The target was a DUF6630 domain-containing protein from Planctomycetia, possibly a single domain of it. Its binding site centred on exposed strand residues, hydrophobic and aromatic, bordered by loops and helices rich in acidic side chains. The starting design was a 64-residue minibinder.

Target sequence: MSDSFEDDETELVTQLAAIIFQNDPDCLSSLRQALGDWQAFCKSEDAAVDLLPKASPSAWEKLIVVGILHHRIVEAALDIRLHDLFDGLKTIAPAALADCPWDCLGDESKEYDREMYLESISRKLHFAGHGIVLLYKYSETLPIVILRLADIERLLEAAAELTQGEVVSLGD

Starting binder: MFRILFKIAQQRIDRLPRKPTEKSELRVRKFAKHVKEKLGQAFLDYLFREDEELGKAIKKFWDQ

Co-folded model of the target and the binder:
């Protein structure tokens, strides 16, 4: 569907990216390149095609690819093993969480799916002023970022008009 | 997935102004279309079970 709302959301996605990427100039520059010419971006970043083999991804999808390439976003496949998910979370964790006691619920995963596991971790991160946010893209694979609680509040508010995806705070 | 989609439904309905605009309703309608195509009636039944008012609110957009 070629809707005029898609052009409106490029500017919105850029706004959201400033929060999600904490104004990192390398991330924002990379996003500008992806938004400007996706095909050229994919030629310069071979991994982007592997992550998103689409001719015309949305601005939101481009933001997610950039976040993964810059190690600020990790994706959790539906069948991800929880220890792999945990390792991914540690990889994207802000430096402020380096001394956080990263306890997990262990291998009691028979009762936890990835979503219950993420909720549990996000609640624990709240004690360190952080939380887990999903950058939902209408797919079974969940893009994940870890942000300060104040930034999550700003992101949720700024994302109110987003239609290309959804921002979901966990652990509330 | 039902739990995440439930939270999204809540967010979209909570963000509707008291006098919904065409744009705000379009955002809810796009969400409803997505979940109907992927999960069908089972998700709407789940919404009614978990939060009857949310179920009613989403149902208004379900067949559009």
């Amino acid at each position: 569907m070629s809707d005029s709302f898609e052009d409106d959301e490029t500017e919105l996605v850029t706004q959201l990216a400033a929060i999600i990427f904490q104004n990192d100039p390398d991330c924002l520059s990379s996003l500008r390149q992806a938004l400007g010419d996706w095909q050229a971006f994919c030629k310069s970043e071979d991994a982007a095609v592997d992550l998103l083999p689409k001719a015309s991804p949305s601005a939101w999808e481009k933001l997610i690819v950039v976040g993964i390439l810059h190690h600020r976003i990790v994706e959790a496949a539906l069948d991800i093993r929880l220890h792999d998910l945990f390792d991914g979370l540690k990889t994207i964790a802000p430096a402020a969480l380096a001394d956080c006691p990263w306890d997990c619920l262990g291998d009691e995963s028979k009762e936890y799916d990835r979503e219950m596991y993420l909720e549990s971790i996000s609640r624990k991160l709240h004690f360190a002023g952080h939380g887990i946010v999903l950058l939902y893209k209408y797919s079974e694979t969940l893009p994940i970022v870890i942000l300060r609680l104040a930034d999550i509040e700003r992101l949720l508010e700024a994302a109110a008009e987003l239609t290309q995806g959804e921002v979901v705070s966990l652990g509330d | 997935m039902f739990r995440i989609l439930f939270k999204i439904a809540q967010q979209r309905i909570d963000r509707l102004p008291r006098k919904p605009t065409e744009k705000s309703e379009l955002r809810v309608r796009k969400f409803a279309k997505h979940v109907k195509e992927k999960l069908g009636q089972a998700f709407l039944d789940y919404l009614f079970r978990e939060d009857e008012e949310l179920g009613k609110a989403i149902k208004k957009f379900w067949d559009q």

The binder's first helix lay across the target's Leu134, Tyr136 and Val168, while its second reached Tyr138, Thr163 and Phe5. Below, residues numbered above 100 are the target's, and all others are the binder's unless stated. All structures and outcomes were computed, not measured, and may not reflect real binding. The parent sequence at each step was the best design so far.

## Step 1: V35A/K38R

Introduced into the starting design, V35A/K38R produced a predicted gain in binding. Both positions lay in the second helix, and neither had held a steady contact. Ala35 still had none, but Arg38 formed a salt bridge with Glu140, plausibly through its longer reach. Lys30 also settled against Tyr138. Both mutations were carried forward.

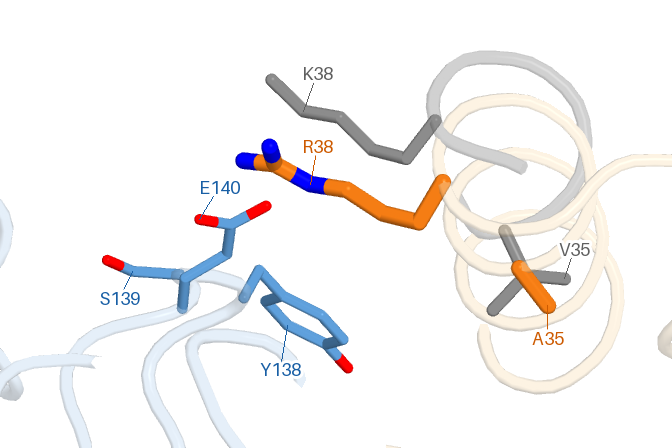
V35A/K38R near the target's Tyr138, Ser139 and Glu140, with old side chains gray, new ones orange and target residues blue. These views use one predicted model apiece and draw its polar contacts as dashes; the description keeps to bonds found in a majority of the models.

## Step 2: F31L/H34F

The predicted effect of F31L/H34F was to weaken binding. His34 had hydrogen-bonded to Tyr136 and rested against it and Tyr138. Phenylalanine cannot make that bond, and here it only grazed Tyr138 and Glu166, which may explain the loss. Position 31 had no steady contact either way. The pair was discarded.

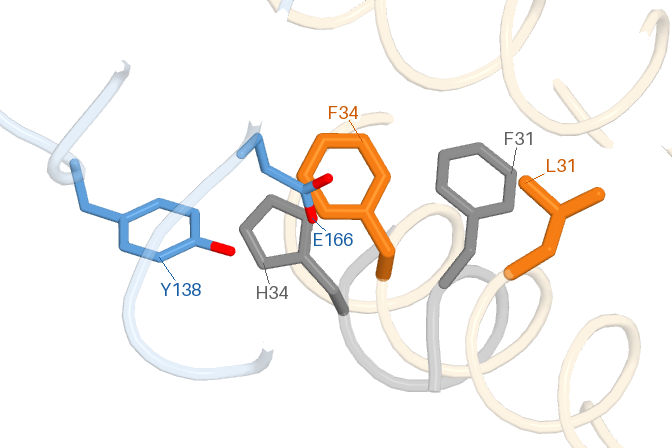
F31L/H34F near Tyr138 and Glu166, with the old binder laid onto the new pose.

## Step 3: I4E/R12S

The prediction for I4E/R12S was a large loss, with no reliable bound structure. In the first helix, Ile4 had nestled among Glu115, Leu134 and Leu142, while Arg12 had bonded to Glu166 and the backbone of Ala160 and Leu162. A carboxylate between leucines and another acid was probably unfavourable, although serine's share could not be separated.

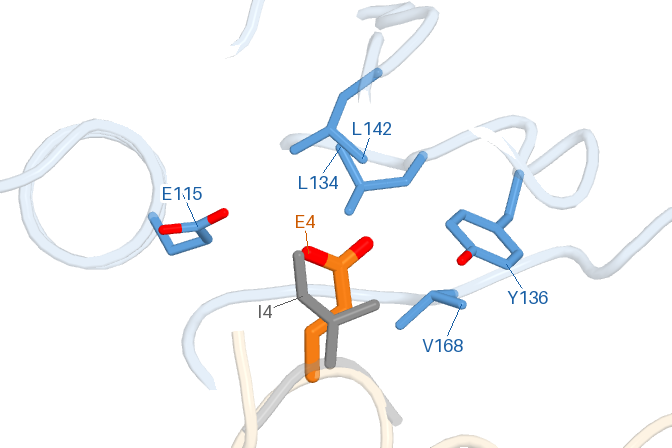
I4E laid onto the earlier pose, among Glu115, Leu134 and Leu142.

## Step 4: R27K/K30T

Grafting R27K/K30T onto the parent sequence loosened its modelled grip. Lys27 gave up arginine's salt bridge with Glu161 but gained backbone hydrogen bonds to Ala160 and Leu162. Lys30 had lain along Tyr138 and bonded to the Thr163 backbone, whereas threonine, presumably too short, made no steady contact.

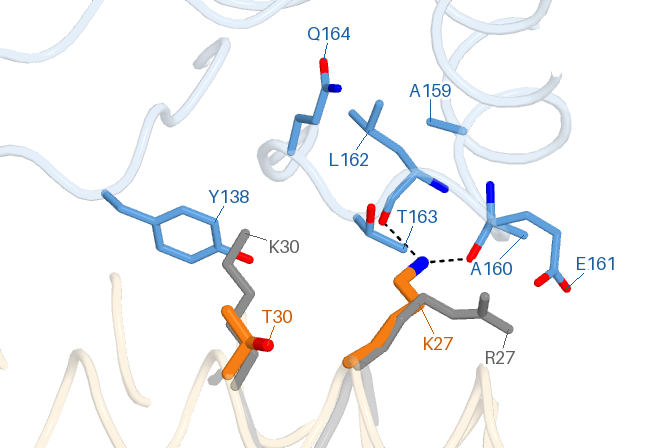
R27K/K30T beside Tyr138 and the loop from Ala160 to Thr163.

## Step 5: R3E/Q11A

With R3E/Q11A, the predicted hold on the target loosened sharply, and the binder could not be placed with confidence. Arg3 had formed salt bridges with Asp113 and Glu119, so glutamate probably turned attraction into repulsion. Alanine also lacked the amide with which Gln11 had bonded to the Val167 backbone.

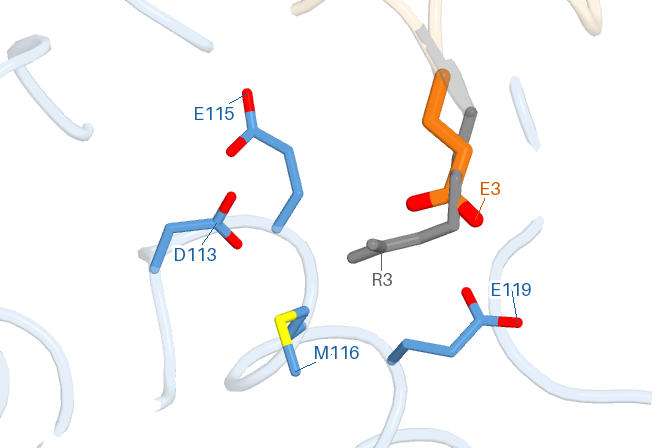
R3E near Asp113, Glu115 and Glu119.

## Step 6: R12V/F31L

R12V/F31L gave what was predicted to be a better binder than the parent sequence. Val12 replaced arginine's salt bridge and backbone bonds with simple packing against Glu166, and Leu31 just brushed Tyr138. Nearby, Gln11 gained contact with Val168 and a hydrogen bond to the Ser169 backbone. The smaller residue may have let the first helix seat differently, and the bonds of Arg12 appeared dispensable. Both mutations were retained.

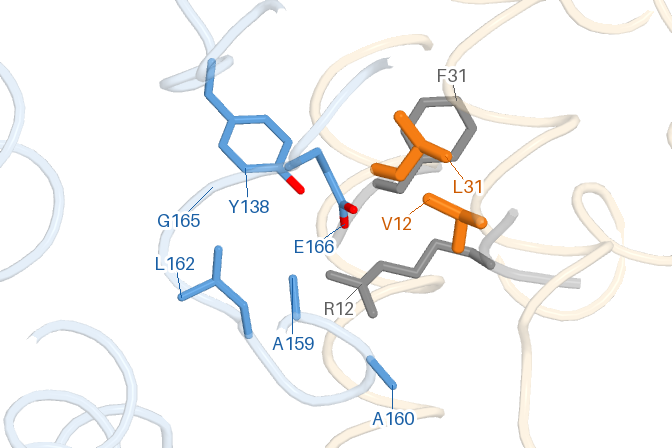
R12V/F31L near Tyr138, Ala160, Leu162 and Glu166.

## Step 7: I8Y/E22G

Introducing I8Y/E22G produced a large predicted loss and left no dependable model of the complex. Ile8 had sat centrally against Tyr136, Glu166 and Val168, where tyrosine may have been too bulky. Glycine removed the contact of Glu22 with the target's Phe5 and could also have destabilised the second helix.

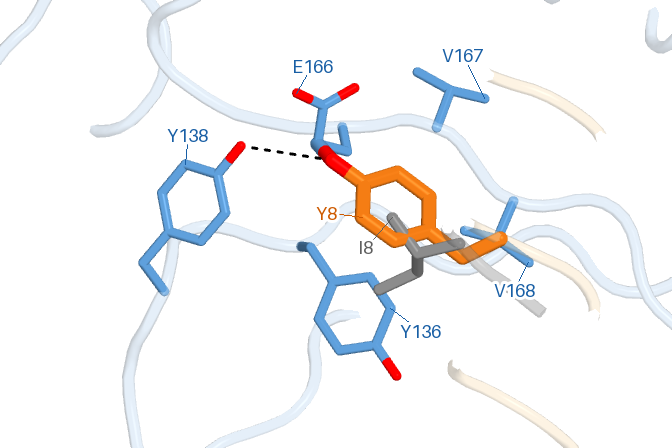
I8Y among Tyr136, Glu166 and Val168.

## Step 8: L5Y/R27H

L5Y/R27H was expected to weaken binding. Tyr5 kept leucine's contact with Tyr136 and added a hydrogen bond to it. His27 stayed against Ala160 but reduced arginine's salt bridge, by then with Glu166, to a hydrogen bond. The lost charge pairing may have outweighed the new bond, and Lys7 and Val12 also lost packing.

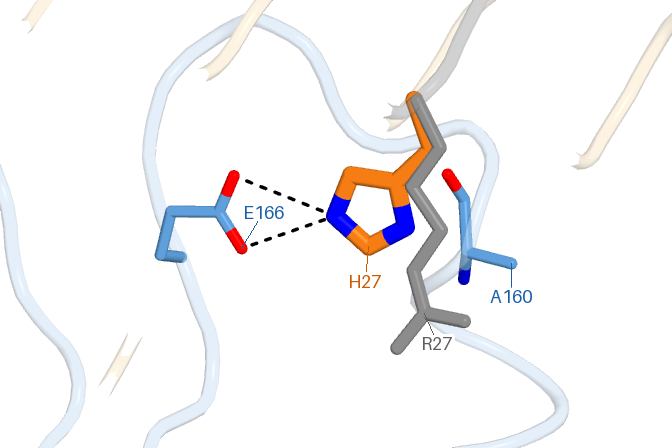
R27H near Ala160 and Glu166, with the old binder laid onto the new pose.

## Step 9: R3W/I4R

For R3W/I4R, the computed outcome was a loss in binding. Trp3 lay against Glu115 and Met116 but forfeited the salt bridge to Asp113. Arg4 paired with Glu115 and bonded to the Glu140 backbone, yet brought its positive charge close to Arg114. That repulsion and the lost bridge may both have contributed.

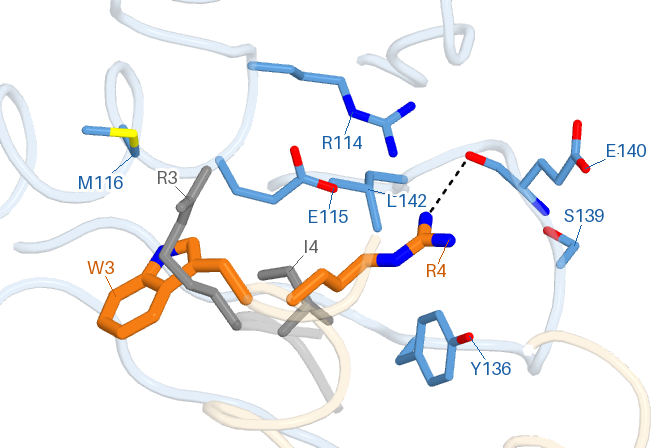
R3W/I4R near Arg114, Glu115, Met116 and Glu140.

## Step 10: K23F/K30F

Grafting on K23F/K30F greatly loosened the predicted grip, leaving no credible bound arrangement. Lys23 had touched the target's Phe5, Glu161 and Thr163 and formed a salt bridge with the target's Glu9. Lys30 had spanned Tyr138 and Thr163. Lysine offers a flexible hydrocarbon stem with a charged tip, which rigid rings probably could not replace.

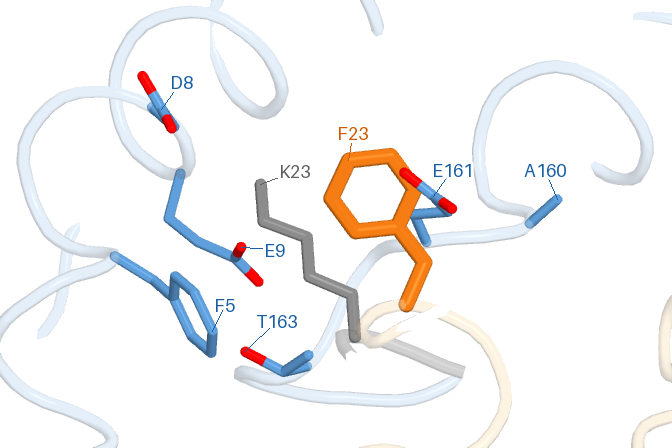
K23F laid onto the earlier pose, near the target's Phe5, Glu9, Glu161 and Thr163.

## Step 11: K23I/L31F

With K23I/L31F, the modelled hold loosened. Ile23 kept only the contact with Glu161, losing Thr163 and the target's Phe5 and Glu9, which again suggested a need for length and charge. Phe31, like leucine, merely skimmed Tyr138, while Gln11 and Val12 lost the contacts gained in step 6.

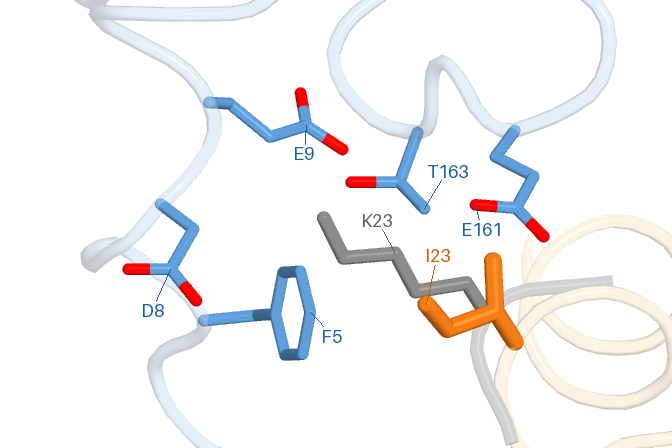
K23I near the target's Phe5, Glu9, Glu161 and Thr163.

## Step 12: R15N/R29K

R15N/R29K was predicted to be a poorer binder than the parent sequence. Arg15, in the first helix, had lain against Leu156 and paired with Glu153, and the shorter, neutral asparagine kept neither contact. Position 29 had no steady contact before or after, making R15N the likelier cause.

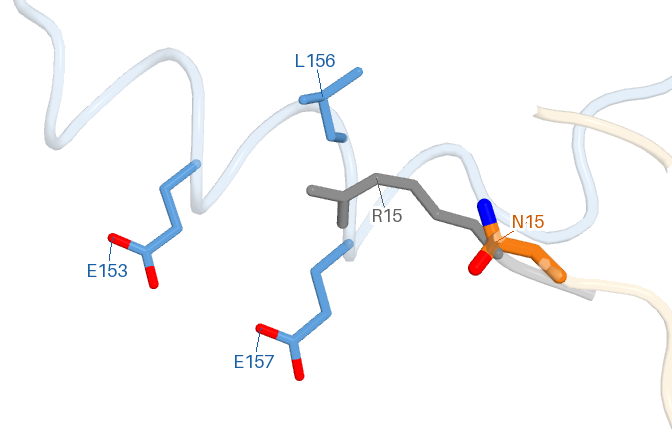
R15N near Glu153, Leu156 and Glu157.

## Step 13: L31F/R38K

Introduced into the parent sequence, L31F/R38K produced a predicted loss in binding. Lys38 preserved the salt bridge with Glu140, and position 31 remained marginal to Tyr138, so the direct contacts did not explain the result. As in step 11, which also restored Phe31, Val12 lost its contact with Glu166.

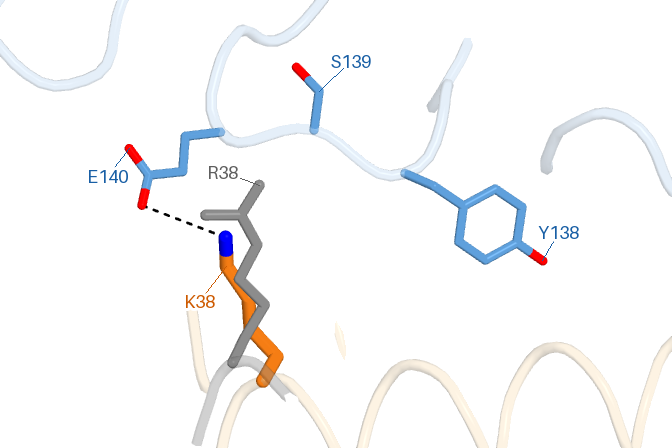
R38K beside Tyr138, Ser139 and Glu140.

## Step 14: K33A/H34F

The predicted effect of K33A/H34F was to strengthen binding. Position 33 had no steady contact either way. Phe34 gave up histidine's hydrogen bond to Tyr136 but lay along Tyr138, Ser139 and Glu140, while Ile8 reached Leu134 and Arg3 regained Glu119. H34F had been part of a predicted loss in step 2, where its ring made little contact. Its value therefore seemed to depend on context, which now included Val12 and Ala33. Both mutations were carried forward.

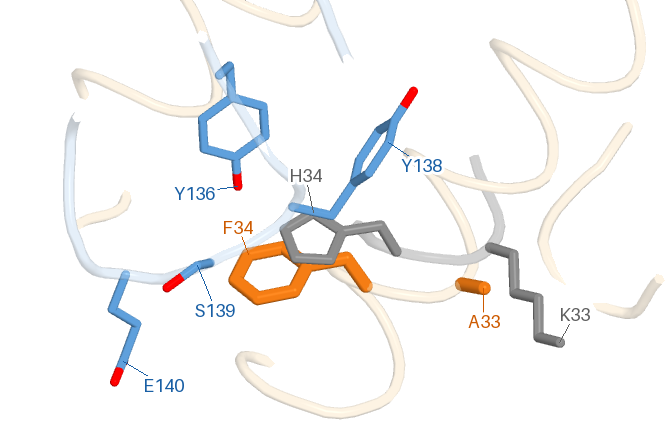
K33A/H34F near Tyr136, Tyr138, Ser139 and Glu140.

## Step 15: P17K/E53S

The prediction for P17K/E53S was essentially no change in binding. Neither position 17, in a loop, nor position 53, in the fourth helix, steadily touched the target before or after. Some first-helix contacts were exchanged without apparent net effect, and the parent sequence was kept.

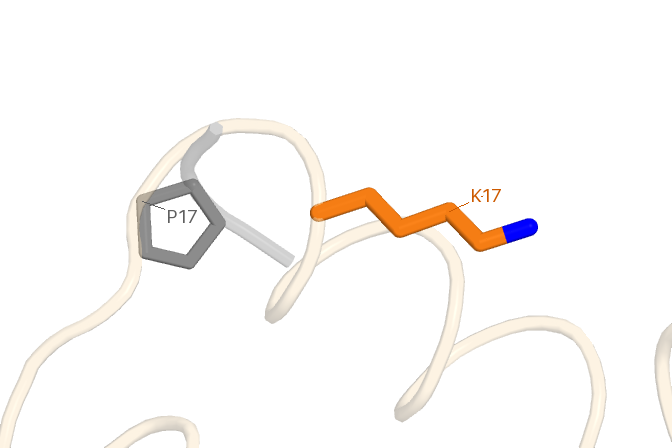
P17K, with the old binder laid onto the new pose and no target residue close enough to draw.

## Step 16: I4T/I8T

Grafting I4T/I8T onto the parent sequence loosened its predicted grip. Thr4 hydrogen-bonded to Glu115 and touched Tyr136, but lost Leu134. Thr8 kept Val168 and met Glu166, but lost Leu134 and Tyr136. Threonine is branched like isoleucine yet smaller and polar, and probably covered this hydrophobic patch less well.

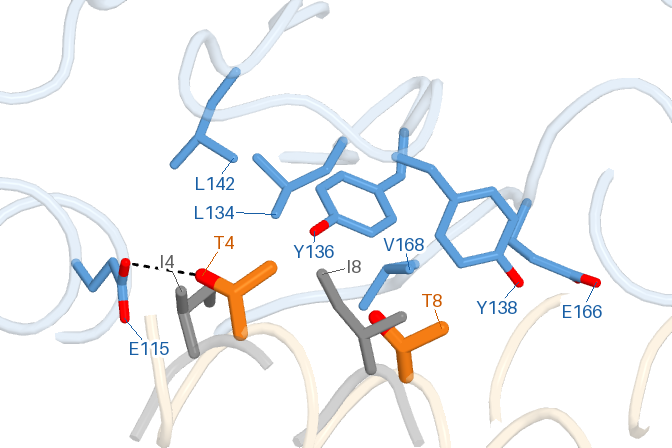
I4T/I8T over Glu115, Leu134, Tyr136 and Val168.

## Step 17: R15I/L31Y

With R15I/L31Y, the computed hold loosened. Ile15 touched Ala160 in place of arginine's contact with Leu156, and Tyr31 only grazed Tyr138. Ile8 also lost Leu134, and Arg3 its bridge to Glu119. As with asparagine, a shorter, uncharged residue at position 15 seemed a poor substitute, though the tyrosine may have contributed.

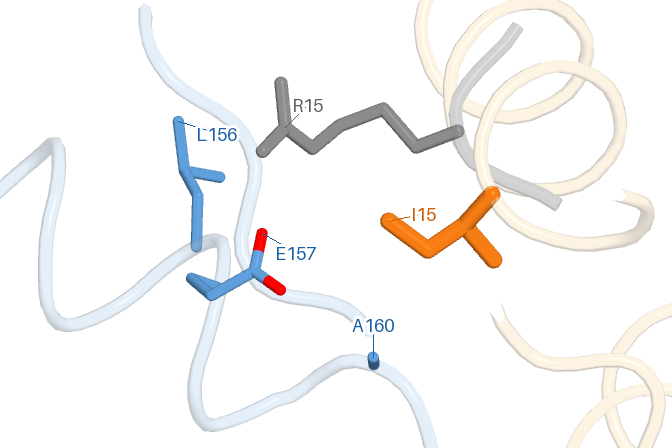
R15I near Leu156, Glu157 and Ala160.

## Requirements of the site

The best design came from step 14 and carried R12V/F31L/K33A/H34F/V35A/K38R. It was predicted to bind far better than the starting design, with a confidently modelled interface.

Final binder: MFRILFKIAQQVIDRLPRKPTEKSELRVRKLAAFAKERLGQAFLDYLFREDEELGKAIKKFWDQ

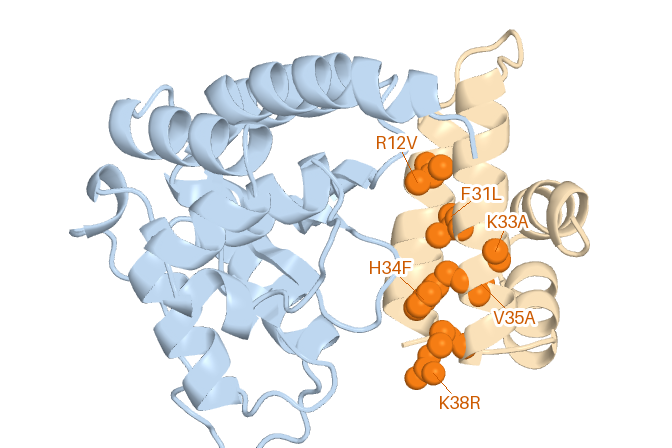
The final complex, with the target pale blue, the binder pale orange and side chains that differ from the start as orange spheres.

Because mutations came in pairs, individual preferences remained inferences. The predictions favoured medium-sized aliphatic residues over the target's Leu134, Tyr136 and Val168, supplied by Ile4, Leu5 and Ile8. Beside these, Gln11 bonded to the Ser169 backbone and a compact Val12 sufficed against Glu166. Leucine was preferred to aromatics at position 31, and Phe34 suited the Tyr138 loop only in the later background.

Around this centre, the predictions favoured long, basic side chains: Arg3 for Asp113 and Glu119, Arg27 for Glu166, Arg38 for Glu140, and Arg15 along Leu156. Lys23 and Lys30 tied Thr163 to the target's Phe5 and Tyr138, respectively. The modelled results argued against charged, polar or oversized residues at positions 4 and 8, and against shortening, neutralising or reversing these basic residues, even where the replacement made new hydrogen bonds.